# Mutational analysis of a minibinder against ribosomal protein bS20

The target was small ribosomal subunit protein bS20 from Thermotogota.

Target sequence: MAKSKSTIKRAEQALRKRRVNRSYKTRMKKAIKKVILAAKSGESDEELSEMVREAQALIDKAASKGVIHKNQAARRKSRLVKAVKVINSEA

Starting binder sequence: NELKELIKEQIYKAEKLIEKIDYDDDFDDDLVFLEIIEIIQKGKNEFDKYKDSGASPMDYFLSIVISIEDLSKEKAKKILKEMIDFLKKKLAQ

Modelled complex:
């Protein structure tokens, strides 16, 4: 059974949106890992603070684009800060 | 003793996260990544207080988790199970 033109166009738009959403997710994931690596390597509190702010901005950006739910964004931001704090209390 | 109780707590946390991963219909790899990092790092911090404990192996597990490009359910559980196996051996000493 052949699909309508509008059905095909909706499918194509959904695929494009998925690719764009994956790009935002990838940028967010890289920023999160960068923060964790910097905390483990003993970067200065000022540099870490800037990297955390950048990662949190990318998490918020992903939420504003609908890539993740805003409740998930809040959880990720909270967990990121928690993880950094735990790493920074390392003896 | 205190170290054995800390080891038991670390095992419990790891087992609970494995259960959470199995029960979730949607695997949130970013959240699980951060949860694993937190669990392993907290364990390291506590073990460091005893100087000869399992702190170095915790750094090894941290490095593995950080190095994974795409954290899947299977990879996350495998790392947690390997950590549990190490900790159970240490508890049995």
């Amino acid at each position: 059974m052949a699909k309508s033109k509008s059905t095909i166009k909706r499918a194509e738009q959904a695929l494009r949106k998925r690719r764009v959403n994956r790009s935002y997710k990838t940028r967010m994931k890289k920023a999160i890992k960068k923060v964790i690596l910097a905390a483990k390597s003993g970067e200065s509190d000022e540099e870490l603070s800037e990297m955390v702010r950048e990662a949190q901005a990318l998490i918020d950006k992903a939420a504003s684009k609908g890539v993740i739910h805003k409740n998930q964004a809040a959880r990720r931001k909270s967990r990121l800060v928690k993880a950094v704090k735990v790493i920074n209390s390392e003896a | 003793n205190e170290l054995k109780e800390l080891i038991k707590e670390q095992i419990y946390k790891a087992e609970k996260l494995i259960e959470k991963i199995d029960y979730d219909d949607d695997f949130d790899d970013d959240l699980v990544f951060l949860e694993i990092i937190e669990i392993i790092q907290k364990g390291k911090n506590e073990f460091d207080k005893y100087k000869d404990s399992g702190a170095s192996p915790m750094d090894y597990f941290l490095s593995i988790v950080i190095s994974i490009e795409d954290l899947s359910k299977e990879k996350a559980k495998k790392i947690l199970k390997e950590m549990i196996d190490f900790l159970k051996k240490k508890l049995a000493q």

All structures and outcomes were computed by comparing predicted interfaces, and none was measured.

## The binder's second helix

The first step, I37V, shortened a binder isoleucine that rested against target I36. Per the model, the mutation probably lowered affinity. V37 still touched I36, but the hydrogen bond from binder Q41 to target K40 disappeared. The missing methyl group may have loosened the local fit, and the starting design remained the parent sequence.

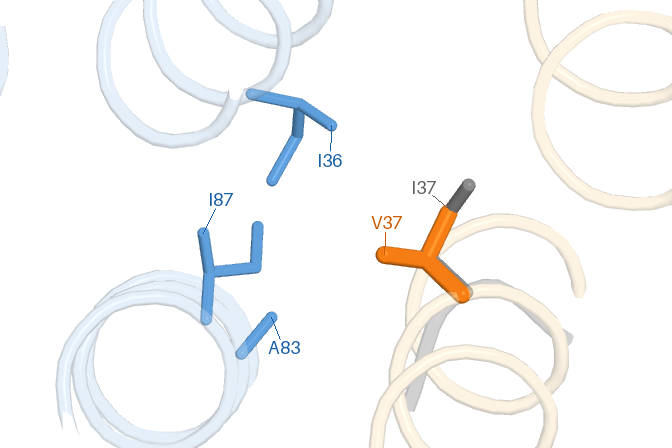
I37V beside target I36, A83 and I87, with the old side chain in gray, the new one in orange and target residues in blue. Only one of the repeated predictions is pictured each time, with dashes for its possible hydrogen bonds; the discussion ignores those that don't recur across predictions.

E46Q neutralized a binder glutamate that had no stable contact with the target. The variant was predicted to perform worse than the parent sequence and was discarded. Q46 made no stable contact either, so the contacts did not explain the result.

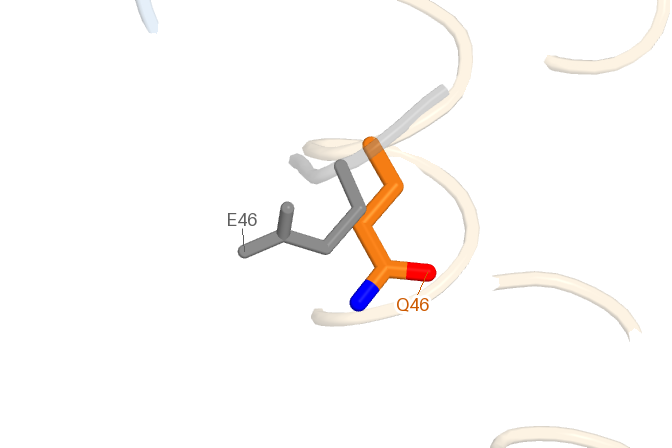
E46Q, with no target residue near enough to be drawn.

The next step combined D29P and L31Q near the start of the helix. Binder D29 had formed a salt bridge with target K29, and L31 had lain against target R75 and R79. The predicted outcome was a steep decline in binding, and the pair was rejected. The variant could not be placed reliably on the target. Proline cannot form a salt bridge, and glutamine is less suited than leucine to the aliphatic stems of arginines, so either mutation could have been responsible.

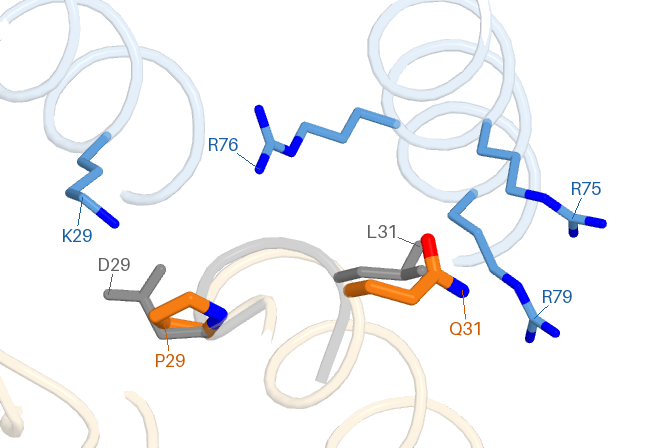
D29P and L31Q superposed on the parent's pose, with target K29, R75, R76 and R79.

## The third helix and the contact with target V86

D59G and E69L were introduced together. Binder D59, in the third helix, had paired with target K40 while lying near the like charge of target E90, and E69, in a loop, had only grazed target K33. According to the model, the pair probably weakened binding, and it was not kept. G59 had no stable contact, while L69 brushed target K29, K30 and K33. The lost salt bridge and glycine's poor helix propensity were plausible causes, although the two mutations were not separated.

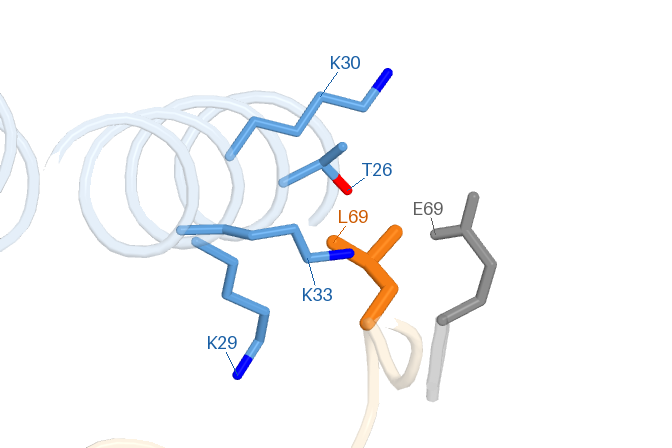
E69L near target T26, K29, K30 and K33.

K42R exchanged one basic residue for another in the second helix, where the binder's lysine leaned on target V86. In the prediction, the variant performed about on par with the parent sequence, which was retained. R42 touched the same valine, presumably because both side chains offer a long aliphatic stem.

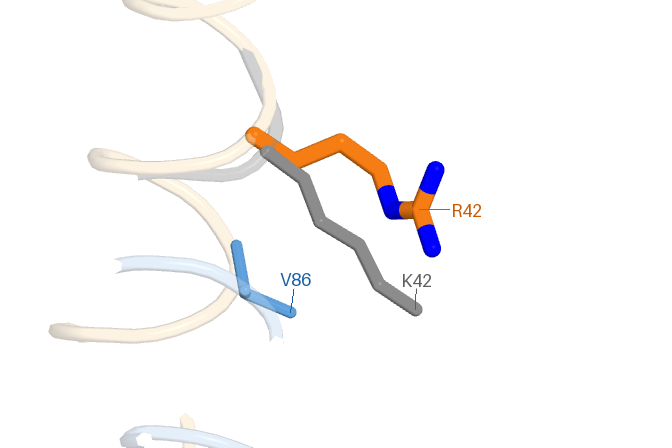
K42R next to target V86.

I66F placed an aromatic ring in the third helix, where binder I66 had nestled against target I36 and L37 and hydrogen-bonded through its backbone to target K33. The computed result was a large loss of binding, so the isoleucine stayed. No dependable binding mode emerged. The rigid ring was perhaps too bulky for this hydrophobic patch, and may also have pushed the backbone away from K33.

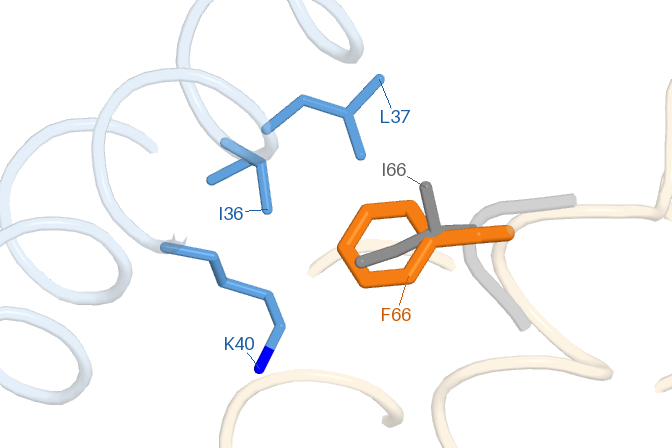
I66F with target I36, L37 and K40.

## The target's arginine patch

E35Y replaced a glutamate in the binder's second helix that lay against target R79. The model indicated that affinity probably fell sharply, and the mutation was dropped. The binder adopted a different pose, in which Y35 had no lasting contact with the target. A large, neutral ring was apparently a poor substitute for an acid beside this arginine.

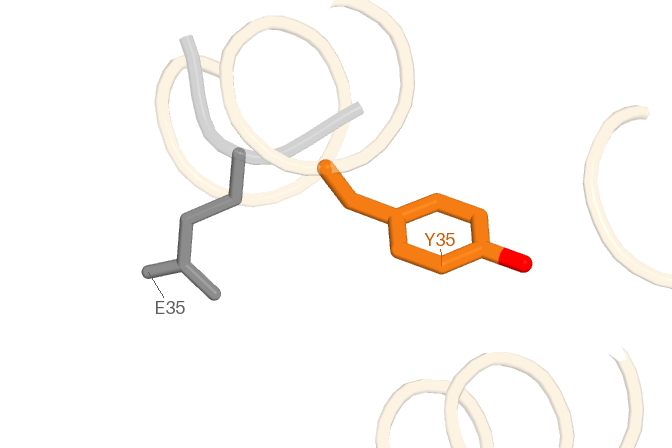
E35Y, with the parent binder superposed on the variant's pose and no target residue within drawing range.

D28E lengthened an acidic binder residue, in the loop before the second helix, that formed a salt bridge with target R76. The variant was predicted to outperform the parent sequence and took its place. E28 kept the bridge to R76, although binder D30 lost its bridge to target K29. The extra methylene may have let the carboxylate reach the arginine with less strain, but the contacts alone showed no clear gain.

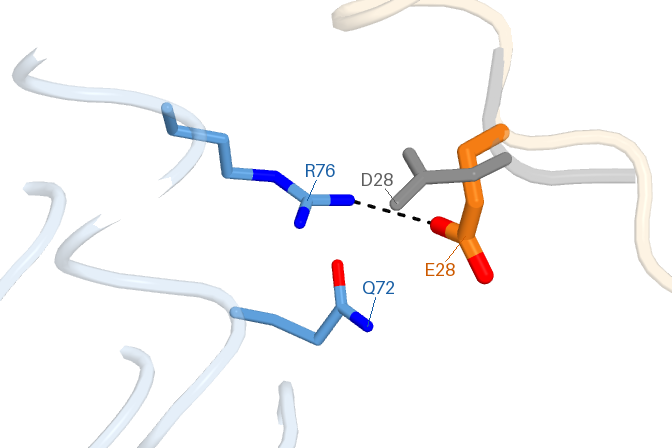
D28E with target Q72 and R76.

The following step paired L31K with K42R. In the new parent sequence, binder L31 lay across target R75, R76 and R79, and K42 still touched target V86. The modelled outcome was a severe decline, and neither mutation was adopted. The complex had no well-defined arrangement. Because K42R alone had been roughly neutral in the earlier background, L31K was the likelier cause, since it brought a positive charge into a cluster of arginines. Both polar replacements tried at position 31 were thus consistent with a need for a hydrophobic side chain.

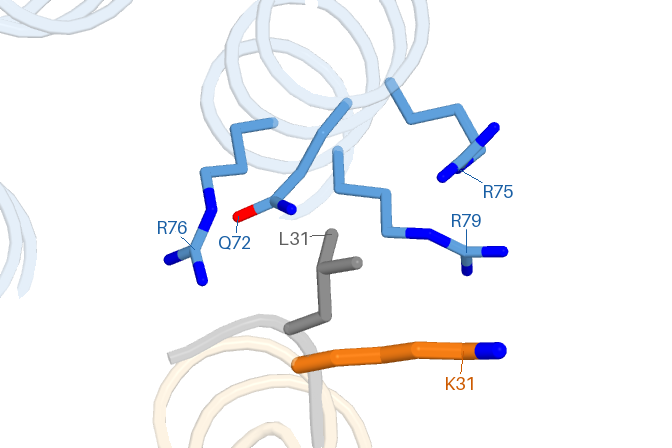
L31K among target Q72, R75, R76 and R79.

E35D shortened the binder glutamate that by then both rested on target R79 and formed a salt bridge with it. Per the model, the mutation probably raised affinity, and it joined D28E in the parent sequence. D35 preserved both interactions, while binder E38 switched its salt bridge from target R79 to target K82 and settled against that lysine. Taken with the tyrosine result, this suggested that a compact acid suited position 35, perhaps because it held its charge closer to R79.

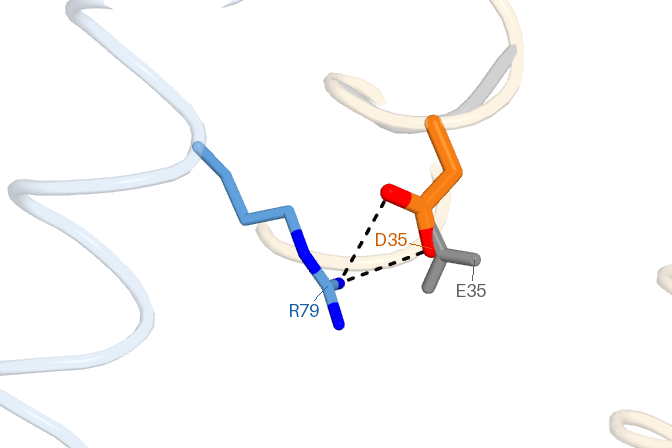
D35 replacing binder E35 beside target R79.

## The surface around target K82 and V86

E38I and K42R were made together, a helical turn apart. Binder E38 had rested on and paired with target K82, while K42 touched target V86 and lay near the like charge of K82. The variant was predicted to bind better than the parent sequence, and both mutations were carried forward. I38 gave up the salt bridge but lay against target K82 and A83, and R42 kept the lysine's contacts. Elsewhere, binder K20 was no longer close to the like charge of target R79. Hydrophobic cover of A83 and the stem of K82 was a plausible source of the gain, given the earlier neutrality of K42R, but E38I was never tested alone.

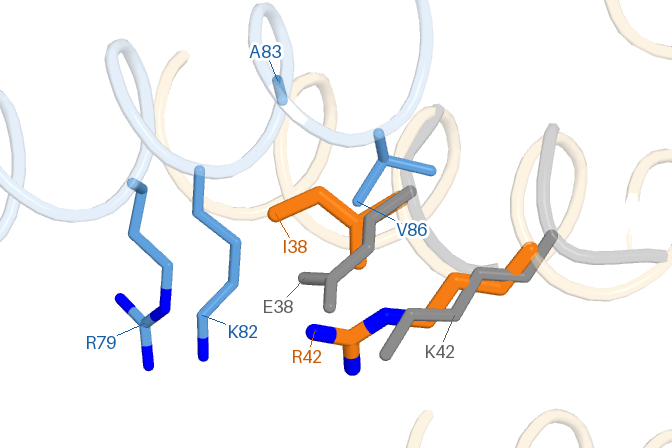
E38I and K42R with target R79, K82, A83 and V86.

Q41V and R42L made two adjacent binder positions hydrophobic. Q41 had hydrogen-bonded to target K40 and lain against target V86 and I87, while R42 had touched V86 near K82. Predicted binding deteriorated greatly, and the pair was set aside. The model found no convincing placement for the variant. Valine could neither make the hydrogen bond nor match glutamine's reach, although the leucine may equally have contributed.

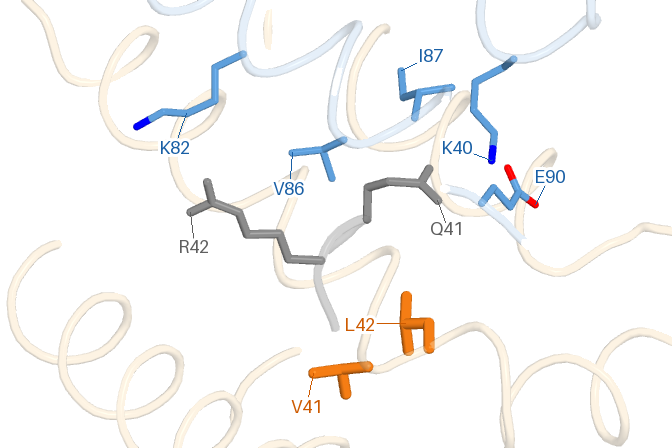
Q41V and R42L superposed on the parent's pose, with target K40, K82, V86, I87 and E90.

## Contacts with target R76, K40 and V86

E28L put a hydrophobic side chain in place of the binder's loop glutamate, which paired with target R76. The model pointed to a probable large drop in affinity, and E28 was kept. L28 had no stable contact, and binder F33 lost its contact with target K33. The salt bridge may therefore have helped to position this whole end of the binder.

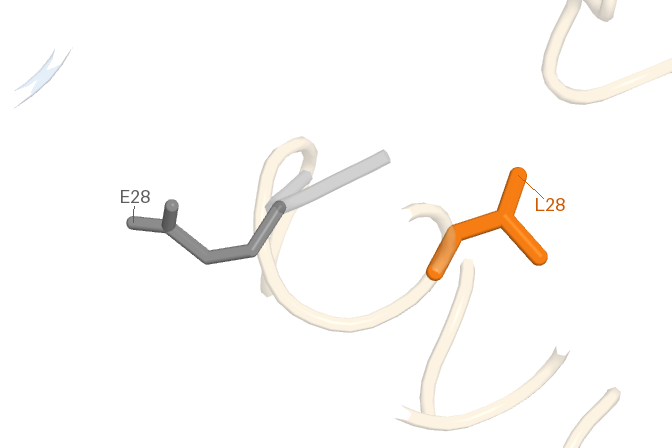
E28L, with the parent binder superposed on the variant's pose and no target residue close enough to show.

Q41M substituted a nonpolar side chain of similar length for the binder glutamine that engaged target K40, V86 and I87. The variant was predicted to perform far worse than the parent sequence and was discarded. M41 held no steady contact, and the salt bridges from binder E28 to target R76 and from binder K44 to target E90 were both lost. Length alone seemed insufficient, which suggested that the amide's hydrogen bond helped to keep the helix in register.

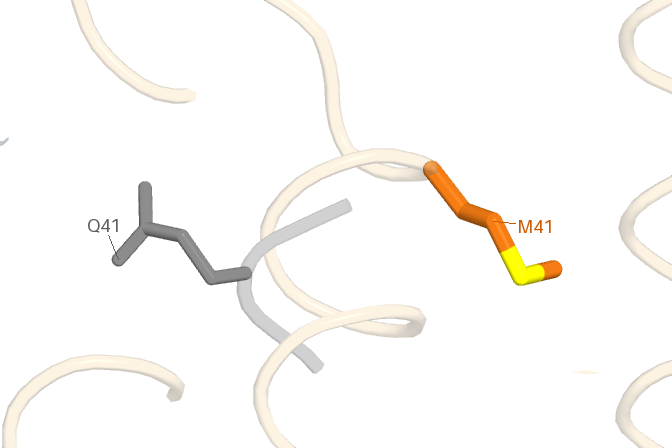
Q41M, with the parent binder superposed on the variant's pose and no target residue near enough to appear.

E28R reversed the charge of the binder residue that paired with target R76. The computed outcome was a steep decline in binding, and the mutation was rejected. No reliable pose was obtained, plausibly because the two arginines repelled each other. Across aspartate, glutamate, leucine and arginine, the common requirement at this position appeared to be negative charge.

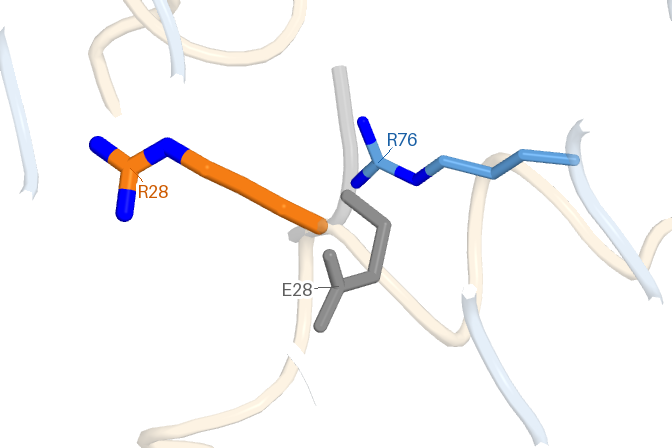
E28R opposite target R76.

Q41L was combined with L62I. Binder Q41 had linked target K40 with V86 and I87, whereas L62, in the third helix, had only skimmed K40. Per the model, the pair probably reduced affinity greatly, and it was not adopted. L41 touched only I87, while I62 settled against K40. Binder E28 gained a contact with target Q72, but binder F33 and K44 no longer lay against target I36 and E90, respectively, and binder K20 approached the like charge of target R79. The share of L62I was unknown, but loss of the hydrogen bond to K40 could account for all the results at position 41.

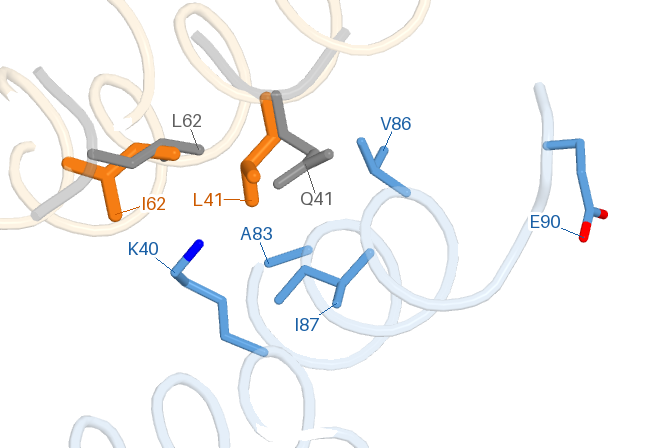
Q41L and L62I with target K40, A83, V86, I87 and E90.

R42M removed the charge from the binder residue that touched target V86 near K82. Against the target, the variant was predicted to perform much worse than the parent sequence, which again stood. Its position on the target was uncertain. The contacts did not explain this, since methionine should have suited the valine and relieved repulsion from K82. Leucine had also appeared here in a poorly performing variant, so a long, charged side chain may have mattered for some other reason.

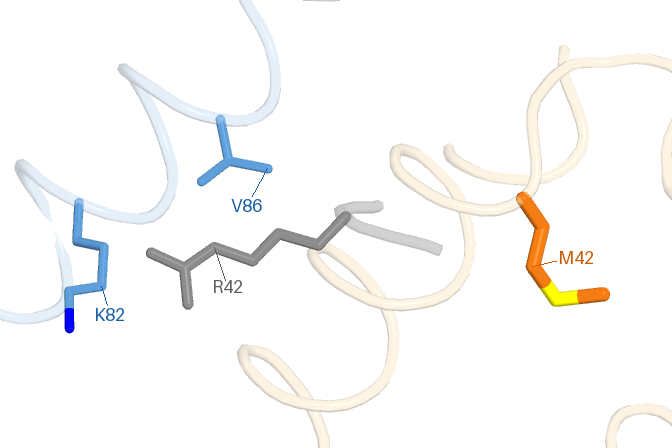
R42M superposed on the parent's pose, with target K82 and V86.

## The interface as a whole

The best design carried D28E, E35D, E38I and K42R. It was predicted to bind far better than the starting design, and its interface was modelled with confidence.

Final binder sequence: NELKELIKEQIYKAEKLIEKIDYDDDFEDDLVFLDIIIIIQRGKNEFDKYKDSGASPMDYFLSIVISIEDLSKEKAKKILKEMIDFLKKKLAQ

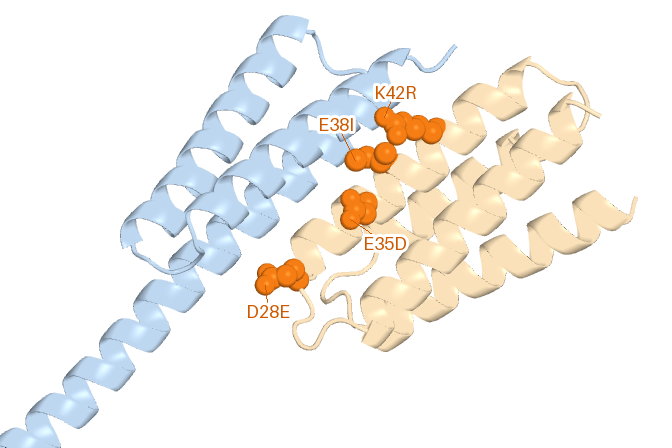
The final complex, with the target in pale blue, the binder in pale orange and the side chains that differ from the start as orange spheres.

The predictions favored a binder that met the target's basic residues with acids and covered the neighboring nonpolar surface closely. At the arginine patch, they favored glutamate at binder position 28 for target R76, aspartate at 35 for R79 and, less certainly, leucine at 31 across the arginine stems. Binder D29, D30 and D59 supplied further salt bridges to target K29, R76 and K40, respectively, and binder K44 paired with target E90, although none was tested alone.

Around target I36, the predictions favored isoleucine at binder positions 37 and 66, alongside the untested F33 and L34. Farther along the second helix, they favored isoleucine at 38 over target K82 and A83, tested only with K42R. They also favored glutamine at 41, to bond with target K40 while covering V86 and I87, and lysine or arginine at 42.

The changes to avoid, on these predictions, were a nonpolar or basic residue at binder position 28, the aromatic replacements at 35 and 66, a smaller side chain at 37, nonpolar residues at 41 or 42, and probably polar residues at 31. Even neutralizing binder E46, which had no stable target contact, was predicted to carry a cost.